Researcher: This site on a bacterial PH domain-containing protein mixes greasy and charged side chains across helices, strands and loops. How can a nanobody cover the greasy parts while satisfying the polar groups beside them?

The target sequence is: MHITKVRARDVRRDKHADRVSGVLLLETESGQISLNVTAPAKEASDDALWLDALRQLRRLPEFRRDVTRITLAASALDGMCAEA

The starting nanobody is: QVQLVESGGGSVQAGGSLRLSCAASGNTSRILAMGWFRQAPGKEREGVAALLTEYDVTYYADSVKGRFTVSLDNAKNTVYLQMNSLKPEDTALYYCAAGTKLRASKLLSRSGYDYWGQGTQVTVSA

Here is the predicted structure of the unmutated complex.
């Protein structure tokens, strides 16, 4: 799997504090993948949300069989969060 | 503290291959990312390849994708850069870097890394 761009949508903070959630849209060579992500709000939100997405992707059977590896374009994560 | 030692540099003709090694020592359990950078004379240091140590996710500069492969041997705390189909423009001083804070958007940027090696020279002749 080669990821060319990652975009975050609907990034929201939990009203009870400490958690951020959102949807990551992963643009790949074969299409777009959408993942619901969550992370502790105290961590850097961009990195924490991306780590949650990686954790989910690593659980897929395709990656457990070593038939697909995850690679990213150099700029794939640039401007990922809704700062824009 | 983390110390990084690069090896495997040298001279090779265009089209050739080299494999760089970077051995990490010290408090290596805190390393979350490792990367390879290069600096040609008169240019800024640029990111070449990187990986996240826990997830085995790799990042490549567009100029080396398909030719270079970064990999990690966890048992030896050693990261490798396999360089194939080398070109004269690949000539540079190659540095190993290690990061203890995850900066996902900075893995091919110098600011994503806290520890640096001394560098190993790679020279590719036409």
């Amino acid at each position: 799997m080669h990821i060319t761009k990652v975009r975050a949508r609907d990034v929201r903070r939990d009203k009870h504090a400490d958690r951020v959630s959102g949807v990551l849209l992963l643009e790949t060579e074969s299409g777009q993948i959408s993942l619901n992500v969550t992370a502790p709000a105290k961590e850097a939100s961009d990195d924490a949300l991306w780590l949650d997405a990686l954790r989910q992707l690593r659980r897929l059977p395709e990656f457990r069989r070593d038939v697909t590896r995850i690679t990213l374009a150099a700029s794939a994560l640039d401007g990922m969060c809704a700062e824009a | 503290q983390v110390q990084l030692v690069e090896s495997g540099g040298g001279s090779v003709q265009a089209g050739g291959s080299l494999r760089l090694s970077c051995a990490a020592s010290g408090n290596t359990s805190r390393i979350l990312a490792m990367g390879w950078f290069r600096q040609a004379p008169g240019k800024e240091r640029e990111g070449v390849a990187a990986l996240l140590t826990e997830y085995d996710v790799t990042y490549y500069a567009d100029s080396v994708k398909g030719r270079f492969t970064v990999s990690l041997d966890n048992a030896k705390n050693t990261v490798y850069l396999q360089m194939n189909s080398l070109k004269p423009e690949d000539t540079a001083l190659y540095y190993c870097a290690a990061g203890t804070k995850l900066r996902a958007s900075k893995l091919l940027s110098r600011s994503g890394y806290d520890y640096w090696g001394q560098g190993t020279q790679v020279t590719v002749s036409a």

Modeller: Every structure and binding outcome here is computed, not measured. Numbering runs sequentially along each chain, not by an antibody scheme. The starting binder has no reliable predicted pose.

Researcher: Does V57→F, in CDR2, make it a weaker binder?

Modeller: Yes, predicted weaker. Neither version docks convincingly, so contacts can't say why. The starting design remains the current lead.

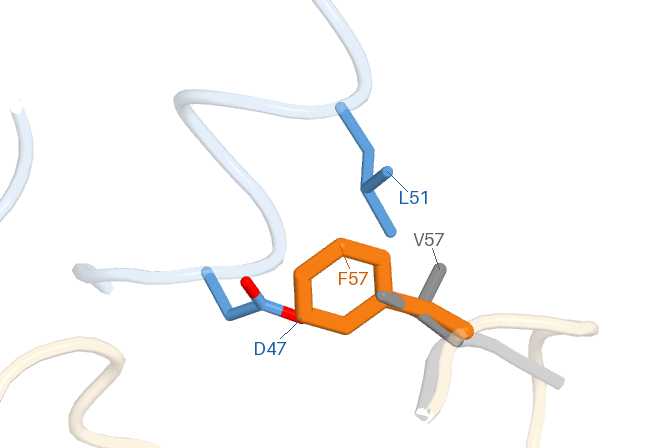
V57→F near target D47 and L51, with the old binder laid onto the new pose (old side chain gray, new orange, target residues blue). Here and below, any dashes link polar atoms that lie close in one sampled model; the description keeps to bonds found in a majority of the models.

Researcher: Does T58→A, next door, weaken or strengthen binding?

Modeller: It greatly strengthens predicted binding, and this candidate becomes the current lead. A definite pose appears, with the binder's A58 hydrogen-bonding backbone to backbone with target I70 and L72, as paired strands do. The smaller side chain may let the backbones meet.

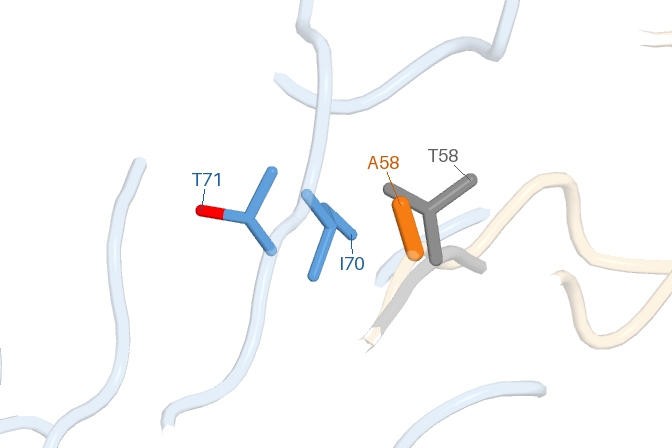
T58→A beside target I70 and T71.

Researcher: I'm considering ordering A58→H. Does it bind better or worse than the current lead?

Modeller: Far worse, by prediction. Histidine keeps the backbone bonds and adds packing and a hydrogen bond with target R69. However, binder Y60 loses its backbone pairing with target L72, and binder D56 loses target R58 and R65. The bulk seems to disturb its neighbours.

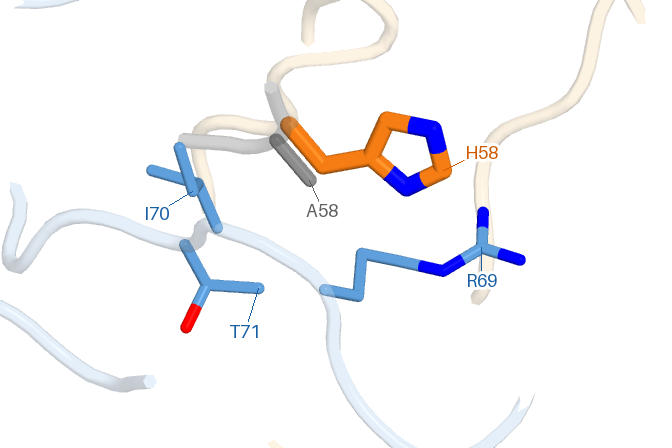
A58→H with target R69, I70 and T71.

Researcher: Do T53→L and Y55→F, both in CDR2, strengthen or weaken the complex?

Modeller: They strengthen the modelled complex, and both carry forward. Position 53, previously without a steady partner, now grazes target R65. Phenylalanine keeps tyrosine's packing against target L51, L54 and R55 and its backbone hydrogen bond to R58, though not its packing there. Dropping the hydroxyl may suit this leucine-rich patch, but neither mutation can be credited alone.

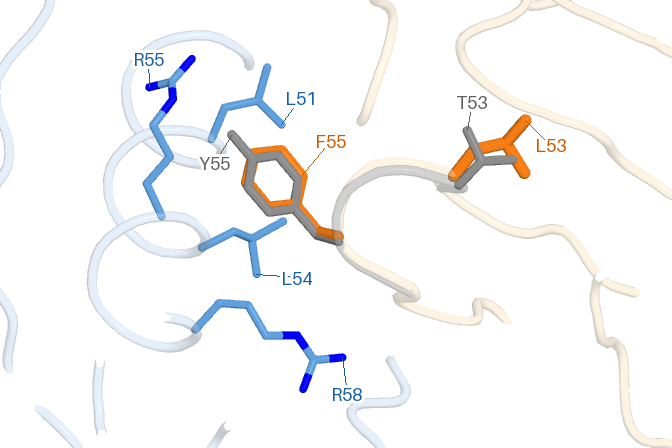
Y55→F and T53→L with target L51, L54, R55 and R58.

Researcher: Say we engineer L51→I and Y59→R into the binder's CDR2. Gain, loss, or no real change?

Modeller: A large predicted loss. Binder L51 only brushes target R69, whereas Y59 hydrogen-bonds to target W50 and rests against L72. With both replaced, no reliable pose remains. Losing the tyrosine is the likelier cause, though the pair can't be separated.

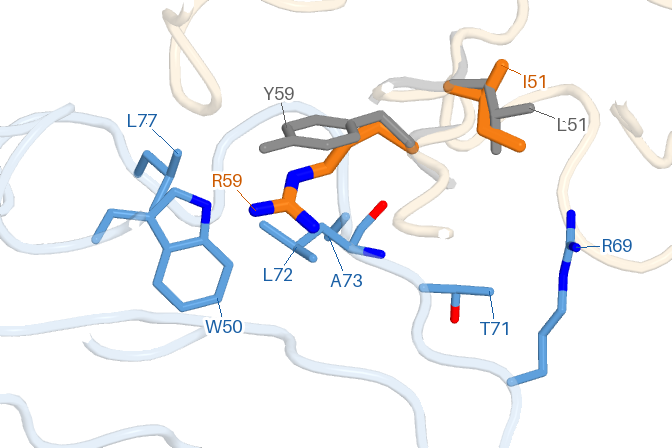
Y59→R and L51→I laid onto the earlier design's pose, near target W50, R69 and L72.

Researcher: Does Y59→N, with S105→G in CDR3, make a weaker binder?

Modeller: Yes, much weaker in the prediction. Asparagine still touches target L72 but loses the W50 bond. Glycine keeps the backbone bond to target D47, giving up serine's side-chain bond to it and contact with L77. Binder Y60 also loses its strand pairing. Either mutation could be responsible.

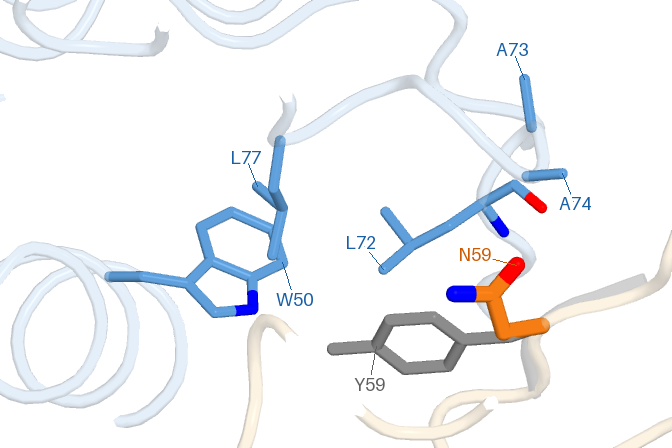
Y59→N among target W50, L72, A74 and L77.

Researcher: Do K101→R and S105→T, both in CDR3, weaken or strengthen binding?

Modeller: They strengthen computed binding greatly, making this the current lead. Neither residue at 101 steadily touches the target. Threonine keeps serine's bonds to target D47 and contact with L77, and adds packing against D46, D47 and W50, plausibly through its extra methyl group. Binder F55 also settles against target R58. This candidate alone can't divide the credit.

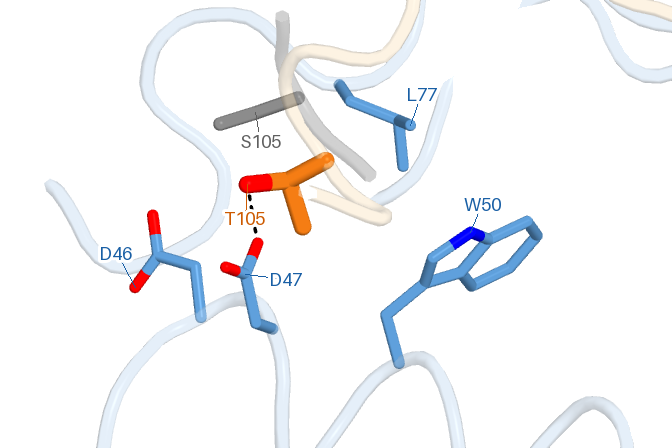
S105→T with target D46, D47, W50 and L77.

Researcher: If I order R103→K with T105→K, should I expect better or worse binding?

Modeller: Worse; predicted binding drops. Either residue at 103 only skims target D47. Lysine at 105 gains a salt bridge to target D46 but loses the D47 hydrogen bonds and W50 packing. A charge pair apparently can't replace that close fit, although 103 may contribute.

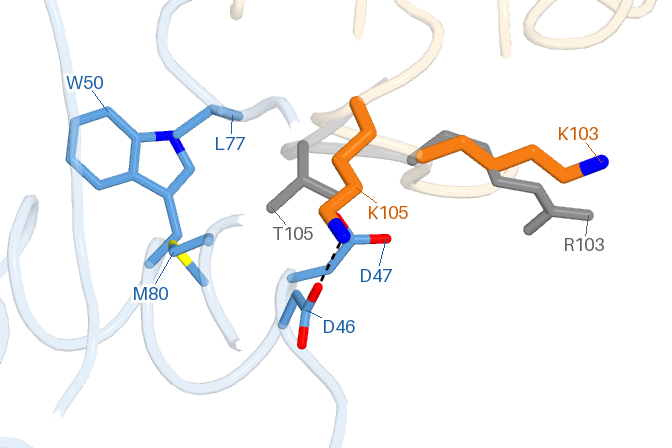
T105→K and R103→K with target D46, D47, W50 and L77.

Researcher: Do F55→I and R103→I strengthen or weaken the complex?

Modeller: They weaken the modelled complex sharply. Isoleucine at 55 loses the ring's contacts with target L51 and R58, and binder E54 and D56 let go of target R65. Position 103 stays marginal, which points toward the missing ring without proving it.

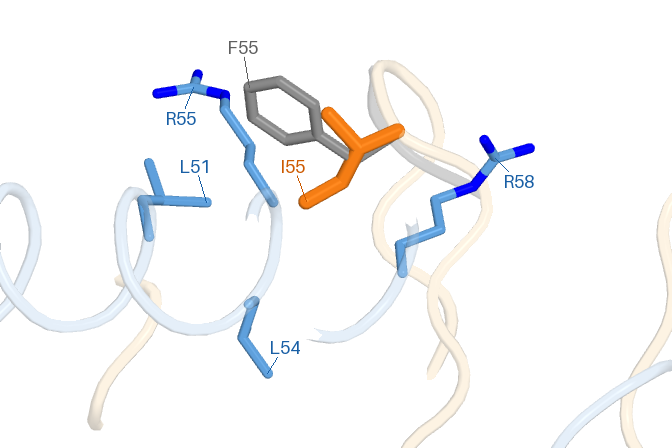
F55→I near target L51, L54, R55 and R58, with the old binder laid onto the new pose.

Researcher: Say we introduce F55→R alone. Gain, loss, or no real change?

Modeller: A large computed loss. Arginine still lies against target L51 and L54, but no longer against R55 and R58, and the neighbouring contacts with target R65 vanish again. A positive charge is probably unwelcome among those arginines.

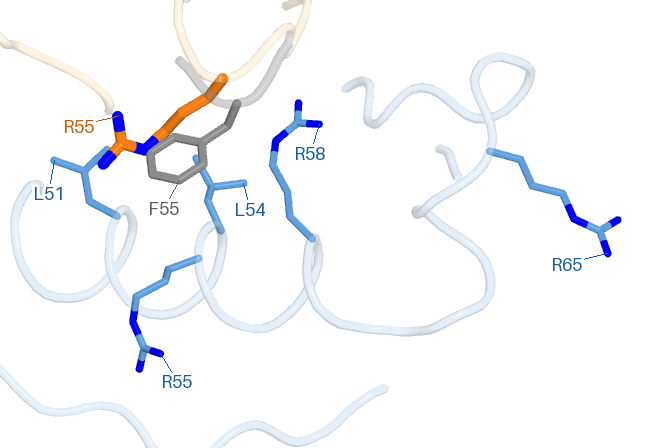
F55→R with target L51, L54, R55, R58 and R65.

Researcher: Does the reversal T105→S make the binder weaker?

Modeller: Yes, predicted weaker. Serine keeps the hydrogen bonds to target D47 but loses packing against D46, D47 and W50. Since binder R101 stays, this isolates a benefit from threonine's methyl group.

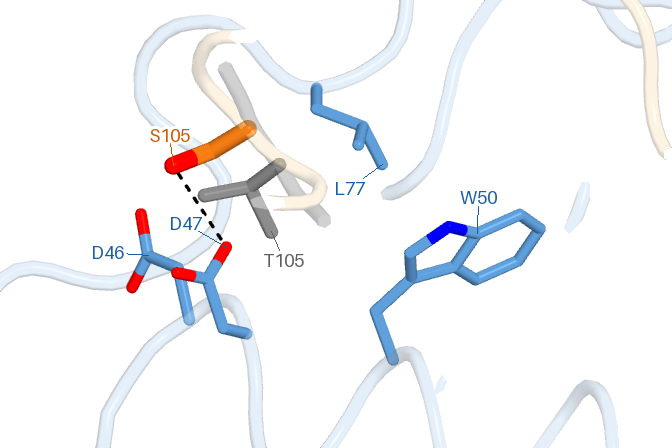
T105→S beside target D46, D47, W50 and L77.

Researcher: Does A58→W weaken or strengthen binding?

Modeller: It weakens predicted binding severely. Tryptophan keeps alanine's backbone bonds and adds contact with target R69 and T71, while binder F55 loses its packing against target R58. Those changes hardly explain the size of the drop, but threonine, histidine and tryptophan all trail alanine, suggesting this position needs to be small.

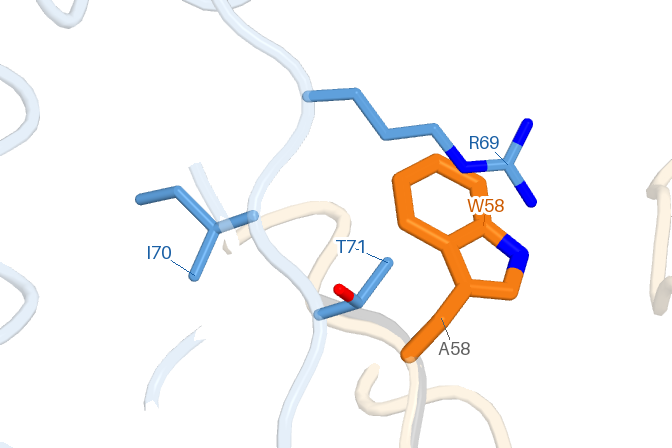
A58→W with target R69, I70 and T71.

Researcher: I'm weighing an order for Y59→M. Better or worse than the current lead?

Modeller: Far worse, as modelled. Methionine keeps target L72 and reaches A74, but loses L77 and the W50 hydrogen bond. Binder Y60's pairing with target L72 also goes. Tyrosine's combination of ring and hydroxyl seems important, consistent with the arginine and asparagine candidates.

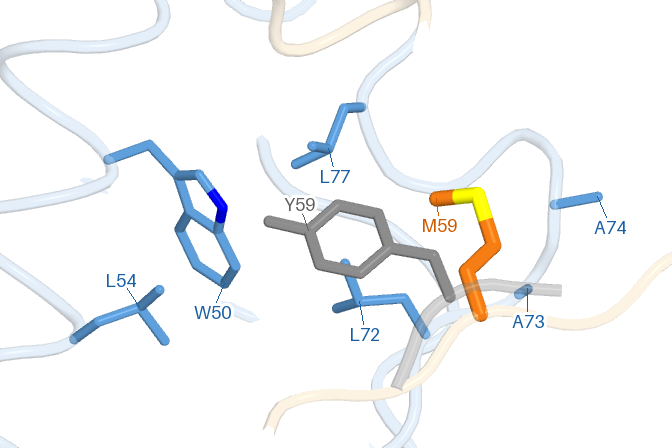
Y59→M among target W50, L72, A74 and L77.

Researcher: Does A104→W, in CDR3, strengthen or weaken the complex?

Modeller: It greatly weakens the predicted complex. Alanine touches target L51 and makes a backbone hydrogen bond to D47. Tryptophan keeps both and adds packing against target D47, W50 and L54, so the contacts don't explain the result. Crowding against the helix is one possibility.

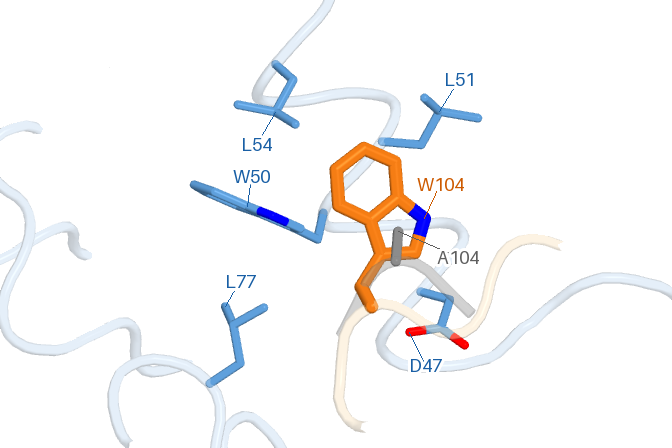
A104→W with target D47, W50, L51 and L54.

Researcher: Say we put V57→F into the current lead this time. Gain, loss, or no real change?

Modeller: A large loss is expected. Valine sits against target L54 and I70. Phenylalanine additionally reaches W50 and L72, but binder E54 and D56 lose target R65, and D56 loses its bond to target R58. The ring may push that stretch of CDR2 out of position.

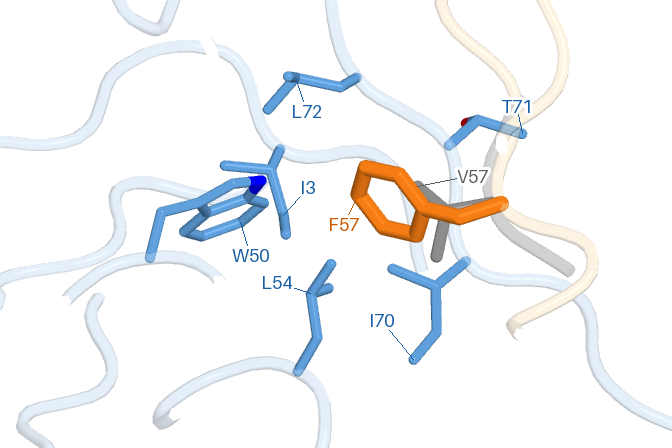
V57→F among target W50, L54, I70 and L72.

Researcher: Does L52→Y, in CDR2, make a weaker binder?

Modeller: No, predicted binding is about the same, so leucine stays. It lightly brushes target L51 and L54, whereas tyrosine leans on L51, and binder R103 gains a salt bridge to target D46. Meanwhile binder L102 loses target L51, and T105 loses its side-chain bond to target D47. These changes may cancel.

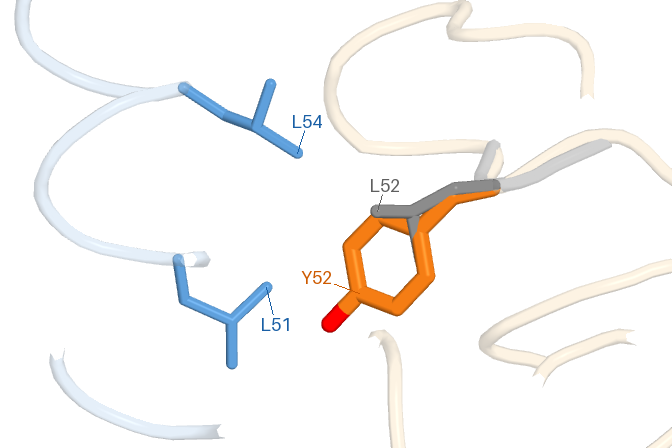
L52→Y beside target L51 and L54.

Researcher: Which candidate is best overall?

Modeller: The one carrying T53→L, Y55→F, T58→A, K101→R and S105→T. It is predicted to bind far better than the start, with a confidently modelled interface.

Its sequence is: QVQLVESGGGSVQAGGSLRLSCAASGNTSRILAMGWFRQAPGKEREGVAALLLEFDVAYYADSVKGRFTVSLDNAKNTVYLQMNSLKPEDTALYYCAAGTRLRATKLLSRSGYDYWGQGTQVTVSA

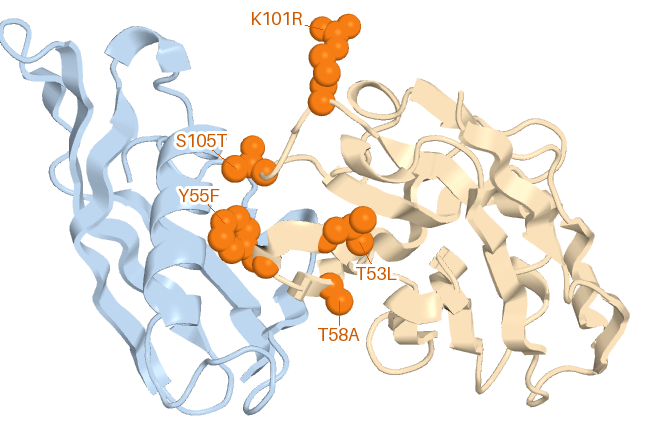
The whole final complex, with the target pale blue, the binder pale orange and side chains that differ from the start as orange spheres.

Researcher: So what does this target want from a binder?

Modeller: The predictions favor backbone pairing of binder A58 and framework Y60 with target I70, L72 and A74. Around it, they favor phenylalanine at 55 against the target helix from L51 to R58, tyrosine at 59 bonding to target W50, and threonine at 105 both bonding to and packing against target D47.

They also favor compact side chains: valine at 57 and alanine at 58 and 104. Avoid bulky rings there, positive charge at 55 and probably 105, and added contacts that cost the strand pairing or the hold of binder E54 and D56 on the target's arginines.